The target was an acyl carrier protein from Comamonadaceae, or possibly one domain of it.

Target sequence: MPAFVRAFTDLLAAGALWISRPGIRAPGPFRGRPCQGRAWRRAFPHAGKEEIRDFLDMFAGSFLLHAGERLRFAPEDRILDVYAARYPRKGGLGVDAMELEVLALETRGRYGVDLEAIWSEHLTLGELFAACRSGERLPPR

Starting minibinder sequence: DLPELEEGYQLMNRAWENFNEAMSPLLRYVGARGDEELLRKLERLQDAFEDVMMDLQEFVDREAER

Predicted complex (target, then binder):
Amino acid sequence: MPAFVRAFTDLLAAGALWISRPGIRAPGPFRGRPCQGRAWRRAFPHAGKEEIRDFLDMFAGSFLLHAGERLRFAPEDRILDVYAARYPRKGGLGVDAMELEVLALETRGRYGVDLEAIWSEHLTLGELFAACRSGERLPPR
Amino acid sequence: DLPELEEGYQLMNRAWENFNEAMSPLLRYVGARGDEELLRKLERLQDAFEDVMMDLQEFVDREAER
Repeated sequence: MPAFVRAFTDLLAAGALWISRPGIRAPGPFRGRPCQGRAWRRAFPHAGKEEIRDFLDMFAGSFLLHAGERLRFAPEDRILDVYAARYPRKGGLGVDAMELEVLALETRGRYGVDLEAIWSEHLTLGELFAACRSGERLPPR
Repeated sequence: DLPELEEGYQLMNRAWENFNEAMSPLLRYVGARGDEELLRKLERLQDAFEDVMMDLQEFVDREAER
């Protein structure tokens, strides 16, 4: 289990340009949207453009989406809704889903945030971004 | 002229949507064929378009507040 997650993370770090280029399209409900940059700027008026793009790159990469899909997602999007759209046969029952595990690892690695500590089934991308901006971390034991 | 600016912005949004729909299969095919030079150009173009869209959205918002 951890081996394939580490291999994916290594590909992102060492050769994301090569492996992530053939990434998949956003799930159907999220395709055909206008660019969501306005929604992000309105929700986070003091966040930098590159700060938003880097966060969304992490999210898109965790879901094996091409980087160009990153601004199809809005701060109001629930992470589980994106997962459920990707796996409609499962009906959204993926608490141990690989994509969510990768997201947890990337969130901790890039921002020092413990996704499990803030997780809820209603967690939005905007709420996660806000946590990442504040740098909230669990104290070490 | 704010109505003309808004019309242009909406056209740019539609163009961005169509561009990204086209880019997914193009990047996949060009990447699979191993044309790294064309792939880099396409990726730079996609990144630049996204960059412009965010700045354009900010500009349109500022103009609407004047």

All structures and effects on binding described here were predicted from modelled interfaces rather than measured.

The first mutant carried P25→Y/D47→H/M53→R. In the starting binder, which served as the template, P25 grazed the target's R25, D47 formed salt bridges with its R53 and R70, and M53 rested on its C35. After these edits, the binder showed a large loss in predicted affinity, and the template was kept. The mutant could not be placed reliably on the target. Removing an acid and adding an arginine probably suited this basic surface poorly, although no single edit could be blamed.

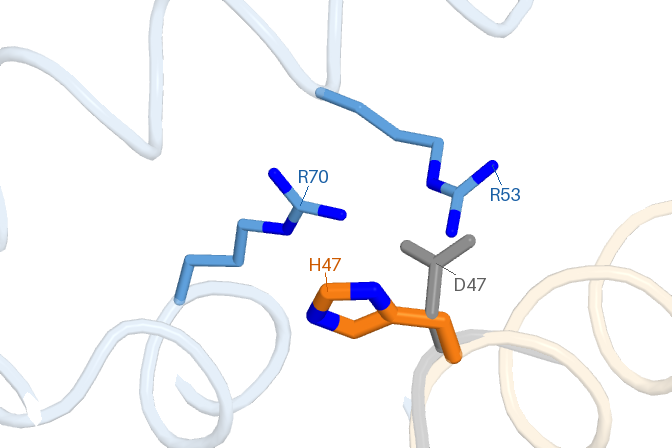
D47→H laid onto the template's pose near target R53 and R70, with the old side chain gray, the new one orange and target residues blue. Each close-up shows one of several predicted models, with close polar atoms joined by dashes; the description keeps to bonds found in a majority of the models.

In N13→R/E17→M/M54→F, the original asparagine had hydrogen-bonded to the backbone of target C35, the glutamate had lain against G32 and R33, and the methionine against G37, K49, R53 and L71. This mutant was expected to bind less tightly than the template and was set aside. The new methionine and phenylalanine reached additional target residues, but the arginine, while still touching P34, lacked the backbone bond. That loss may have outweighed the added packing.

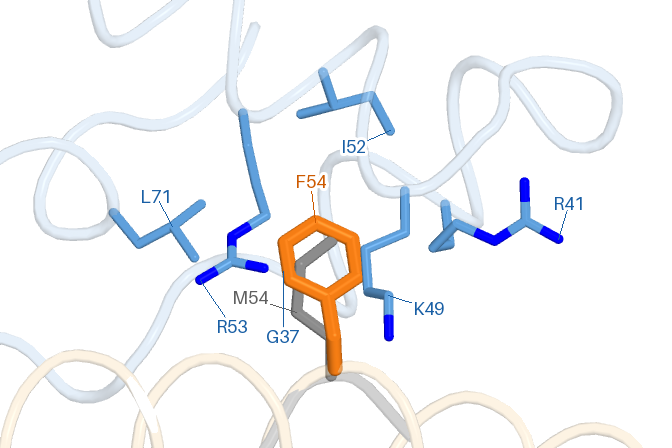
M54→F among target G37, R41, K49, I52, R53 and L71.

Q57→G removed a glutamine in the binder's second helix that had touched target G37 and R38 and hydrogen-bonded to the backbone of C35 and R38. On my reading of the predictions, this was a gain for binding, and the mutant became the template. Glycine itself hardly met the target, but binder E6 gained a salt bridge to target R38, while binder N13 and M54 settled against target C35 and R41, respectively. Removing the side chain may have let the neighbouring residues fit more closely.

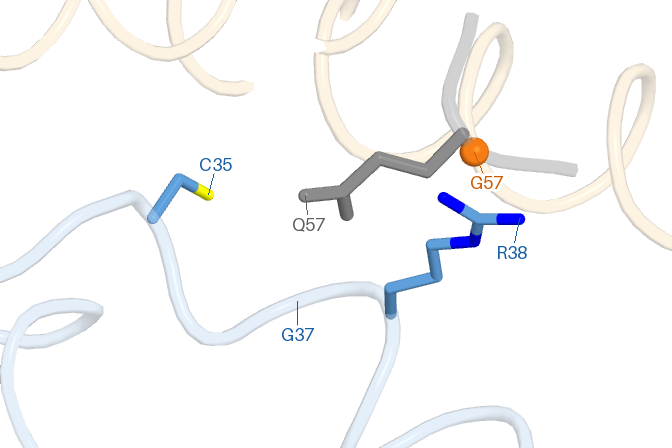
Q57→G beside target C35, G37 and R38.

R28→V replaced a first-helix arginine that had no persistent target contact in the template. Its computed binding placed it level with the template, which was retained. Valine likewise found no stable partner, suggesting that this position contributed little.

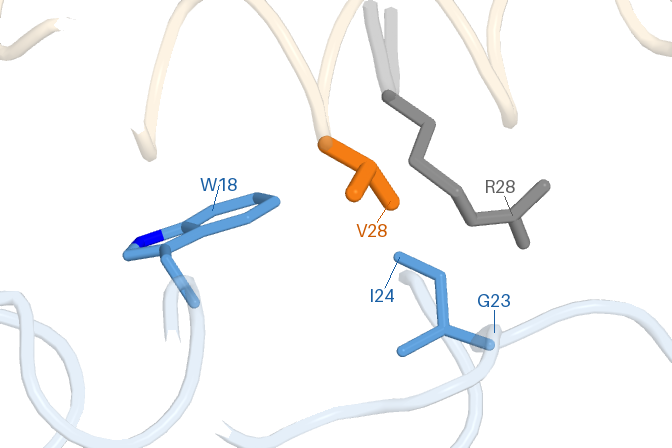
R28→V near target W18, G23 and I24.

E17→Q/E21→Q/D47→Q neutralised three binder acids. E17 had rested on target G32 and R33, E21 had paired with target R25 and R72, and D47 with target R53 and R70. The modelled complex suggested essentially unchanged binding, and the edits were not adopted. The salt bridges disappeared, although Q47 still leaned on target R53, and Q17 hydrogen-bonded to the backbone of target G32 and R33. Either the new bonds offset the losses, or these salt bridges were worth little.

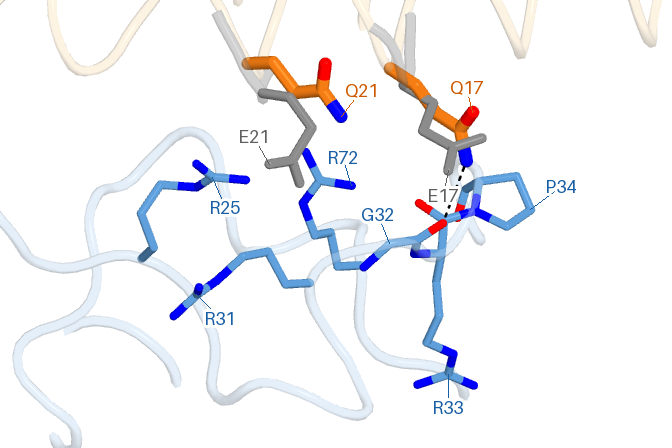
E17→Q/E21→Q with target R25, R31, G32, R33, P34 and R72.

D51→N altered a second-helix aspartate that bridged to the target's K49 and R53 but also lay near the target's acidic E50. With this edit, binding was expected to stay level with the template, which remained in place. Asparagine lay against both basic residues and hydrogen-bonded to K49. Relief of repulsion may have balanced the lost attraction.

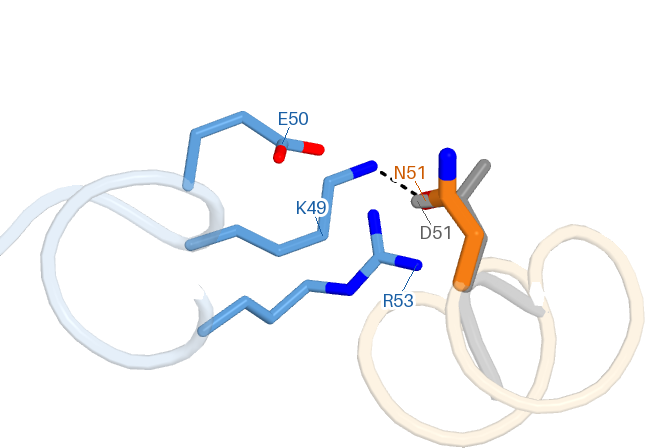
D51→N facing target K49, E50 and R53.

M54→W enlarged a binder residue nestled among target G37, R41, K49, I52, R53 and L71. After the edit, predicted affinity was on a par with the template's, and methionine was kept. Tryptophan reached target W40 but gave up R41 and R53, and the salt bridge to target R41 passed from binder E58 to D61. The site apparently accommodated a large hydrophobic group by exchanging contacts.

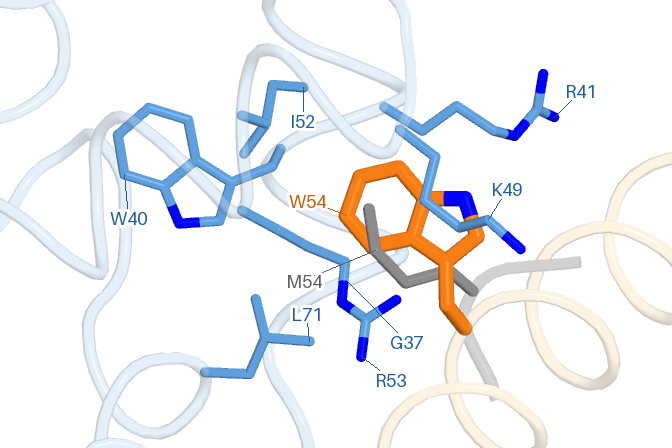
M54→W among target G37, W40, R41, K49, I52, R53 and L71.

E21→D/R28→P/M54→Q changed the same methionine, along with the glutamate paired with target R25 and R72 and the binder's unengaged R28. This mutant was predicted to bind far less tightly than the template and was discarded. D21 kept only target R72, and P28 touched target P22. Q54 hydrogen-bonded to target K49 and R53 but lost G37, R41 and I52, while binder D47 parted from target R53. A polar amide was plausibly a poor substitute for hydrophobic packing, and proline may also have strained the first helix.

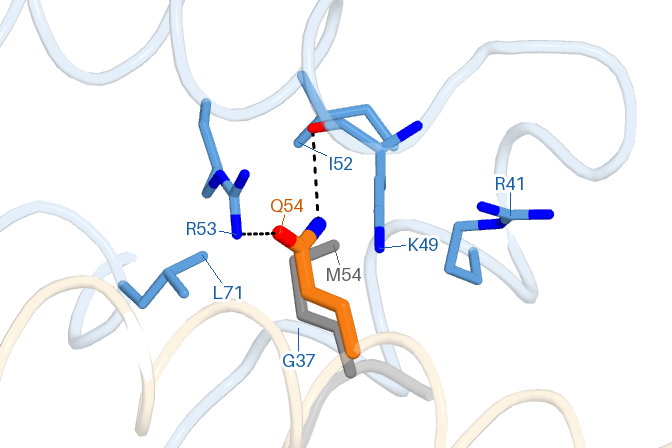
M54→Q with target G37, R41, K49, I52, R53 and L71.

N13→V replaced the first-helix asparagine that sat against target P34 and C35 and hydrogen-bonded to the C35 backbone. I read the prediction as a loss for binding, and the template stood. Valine retained only the P34 contact, and binder M54 drew away from target G37. Since neither valine nor the earlier arginine preserved the backbone bond, a short polar side chain seemed to be what this site required.

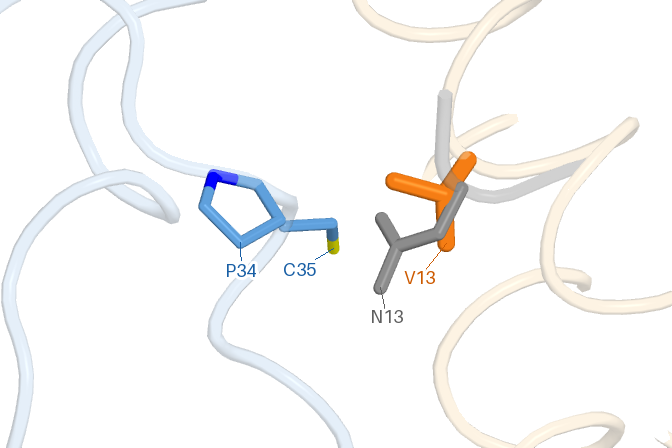
N13→V beside target P34 and C35.

E43→L/E50→Q/D51→Q removed acids along the second helix. Binder E43 had only brushed target H66, binder E50 had formed salt bridges with target R53 and R70 and touched L71, and D51 had paired with target K49 and R53. Predicted binding placed the mutant far below the template, and it was dropped. No dependable bound arrangement emerged. Because D51→N had been tolerated, neutralising binder E50, or the cumulative loss of charge, was the likelier cause.

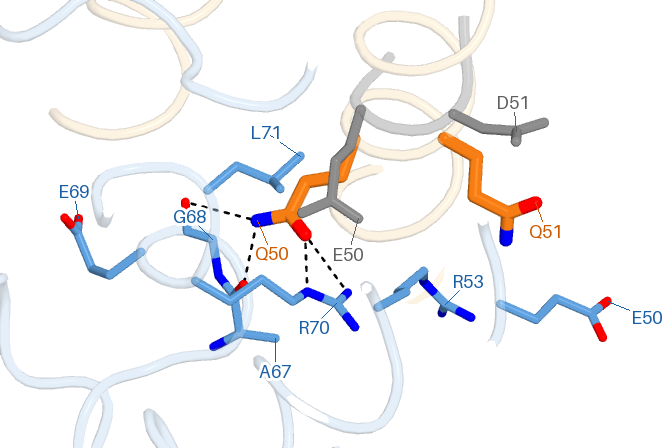
Binder E50→Q/D51→Q with target E50, R53, A67, G68, E69, R70 and L71.

E17→R/E36→D/E50→I again changed the glutamate held by target R53 and R70, together with binder E17, which lay on target G32 and R33, and binder E36, which had no lasting contact. The modelling suggested much looser binding, so the template was unchanged. The mutant's position was too uncertain for contacts to be assigned. Losing the acid at position 50 and reversing a charge beside an arginine-rich loop were both plausible causes.

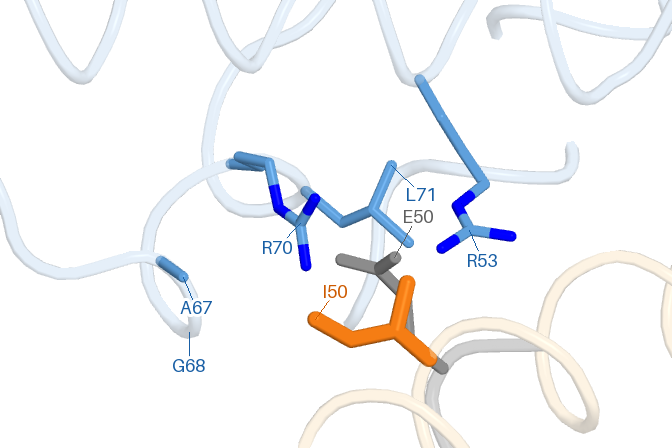
E50→I near target R53, A67, G68, R70 and L71.

N20→S/D51→G/M54→V shortened three binder side chains. N20 had skimmed target G68 and R72, D51 had bridged to target K49 and R53, and M54 had filled the adjoining site. With these edits, binding was expected to fall sharply, and none was retained. Serine remained peripheral, glycine made no stable contact, and valine reached only target R41 and K49. The second helix had probably lost too much packing, and glycine may also have destabilised it.

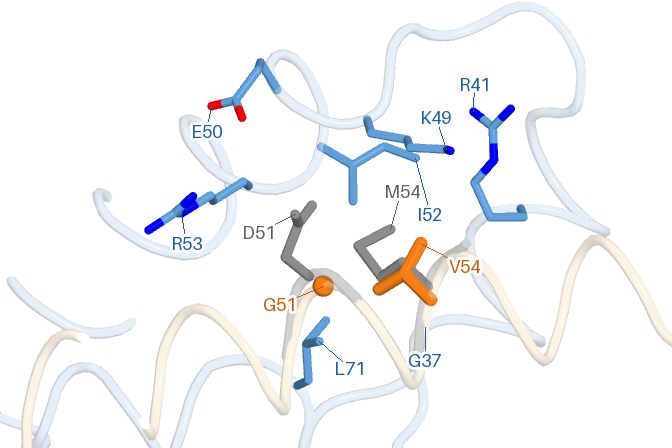
D51→G/M54→V with target G37, R41, K49, E50, I52, R53 and L71.

M54→I changed only the methionine, whose target contacts ran from G37 and R41 to I52 and L71. Afterwards the binder showed about the same predicted affinity as the template, which was kept. Isoleucine lost G37 and I52 but held R41, K49, R53 and L71. Reaching more of the site than valine had, it seemed to supply enough hydrophobic bulk.

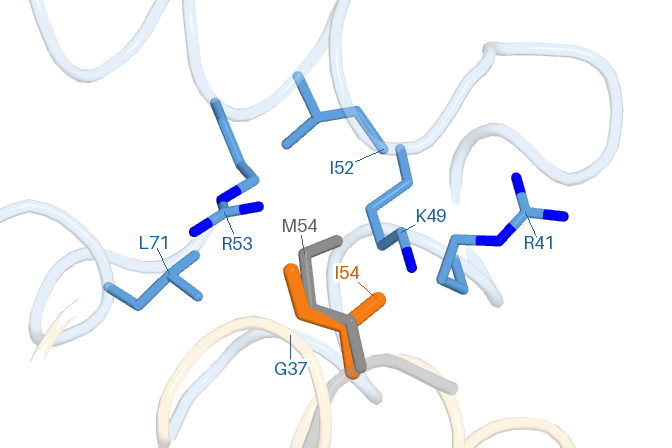
M54→I among target G37, R41, K49, I52, R53 and L71.

A15→V/E17→S/S24→Y lay in the first helix, where A15 had no regular partner, E17 rested on target G32 and R33, and S24 hydrogen-bonded to target R25. The mutant was predicted to bind far more tightly and became the template. S17 hydrogen-bonded to the backbone of target G32 and R33 and also to R72. Y24 lay against target I24, R25 and H66 and bonded to the G23 backbone, while V15 stayed out of contact. The small hydroxyl probably linked neighbouring target loops while the aromatic ring covered more surface, but their contributions were not separated.

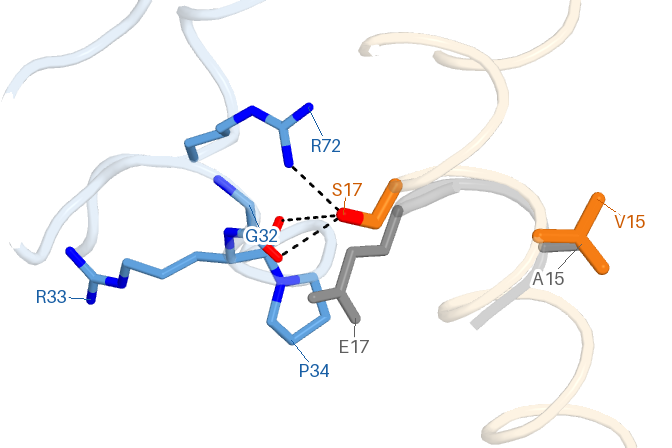
A15→V/E17→S with target G32, R33, P34 and R72.

In L27→I/G31→S/E50→D, the leucine had touched target H66, the glycine had been unengaged, and the glutamate had bridged to target R53 and R70. As I read the predictions, these edits made little difference to binding, and they were not carried forward. I27 kept target H66, and S31 found no partner. D50 held target R70 and L71, although both it and binder D47 lost their salt bridges to target R53. Set against the glutamine and isoleucine mutants, this suggested that charge mattered more than length at position 50.

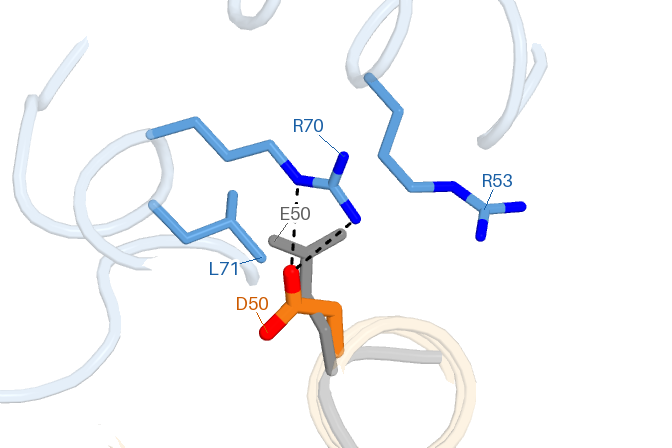
E50→D beside target R53, R70 and L71.

W16→Y reduced a first-helix aromatic residue that spanned target P34, C35, L71 and R72. Its computed binding fell below that of the template, so tryptophan stayed. Tyrosine touched only C35, and binder S17 lost its backbone hydrogen bond with target R72. The smaller ring was apparently unable to cover the surface that the indole had bridged.

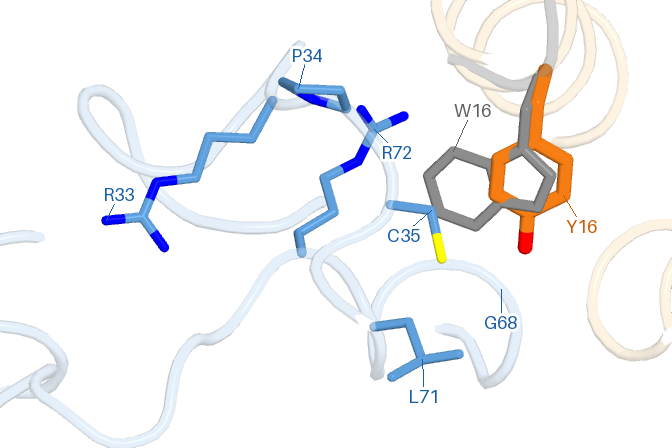
W16→Y with target R33, P34, C35, G68, L71 and R72.

P25→E replaced the first-helix proline that made glancing contact with target R25. The modelled complex suggested no appreciable change in binding, and the template was retained. Glutamate formed a salt bridge with R25, while binder L27 lost touch with target H66. A peripheral ion pair may have been worth little, or been offset by the lost packing.

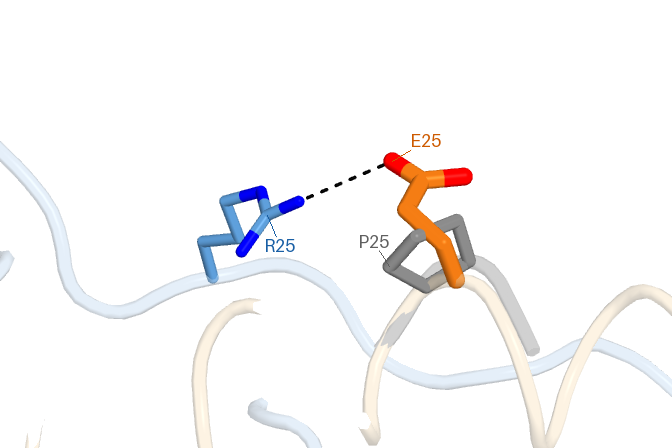
P25→E beside target R25.

E21→N/D47→P/D51→Y replaced binder acids that all formed salt bridges: E21 with target R25 and R72, D47 with target R53 and R70, and D51 with target K49 and R53. With these edits, binding was expected to decrease greatly, and the mutant was rejected. N21 hydrogen-bonded to target R72, P47 scarcely reached its former partners, and Y51 lay against target K49, E50 and R53, hydrogen-bonding to E50 and R53. Each position had tolerated an amide earlier, so the likely causes were proline within the helix, tyrosine's bulk or the combined loss of charge.

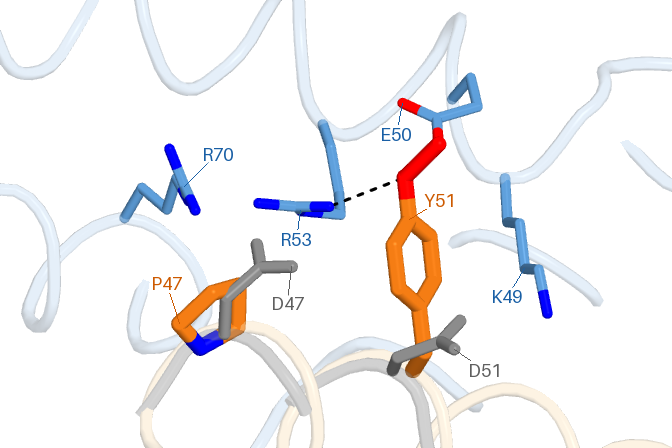
D47→P/D51→Y with target K49, E50, R53 and R70.

The best design overall carried A15→V/E17→S/S24→Y/Q57→G. Its interface was modelled with confidence, and it was predicted to bind far better than the starting binder.

Final sequence: DLPELEEGYQLMNRVWSNFNEAMYPLLRYVGARGDEELLRKLERLQDAFEDVMMDLGEFVDREAER

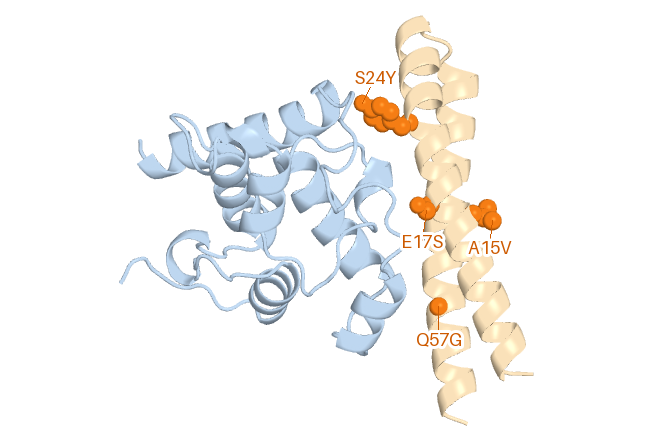
The final complex, with the target pale blue, the binder pale orange and side chains that differ from the start shown as orange spheres.

Taken together, the predictions favoured a first helix fitted closely to the target's loops, with asparagine at binder position 13 for the backbone of target C35 and tryptophan at 16 to span target P34, C35, L71 and R72. Serine at 17 and tyrosine at 24 were favoured jointly, accompanied by a valine at 15 that made no direct contribution to the interface.

On the binder's second helix, the predictions favoured an acid at 50 facing target R70, a sizeable hydrophobic residue at 54 (methionine, isoleucine or tryptophan) and glycine over glutamine at 57. The acids at 21, 47 and 51 complemented the basic target but could give way to amides in limited combinations. The changes to avoid were valine at 13 and a smaller ring at 16 and, on the less direct evidence of combined edits, neutralising position 50, broadly stripping negative charge, adding arginines at the interface, making position 54 small or polar, and introducing proline into either helix.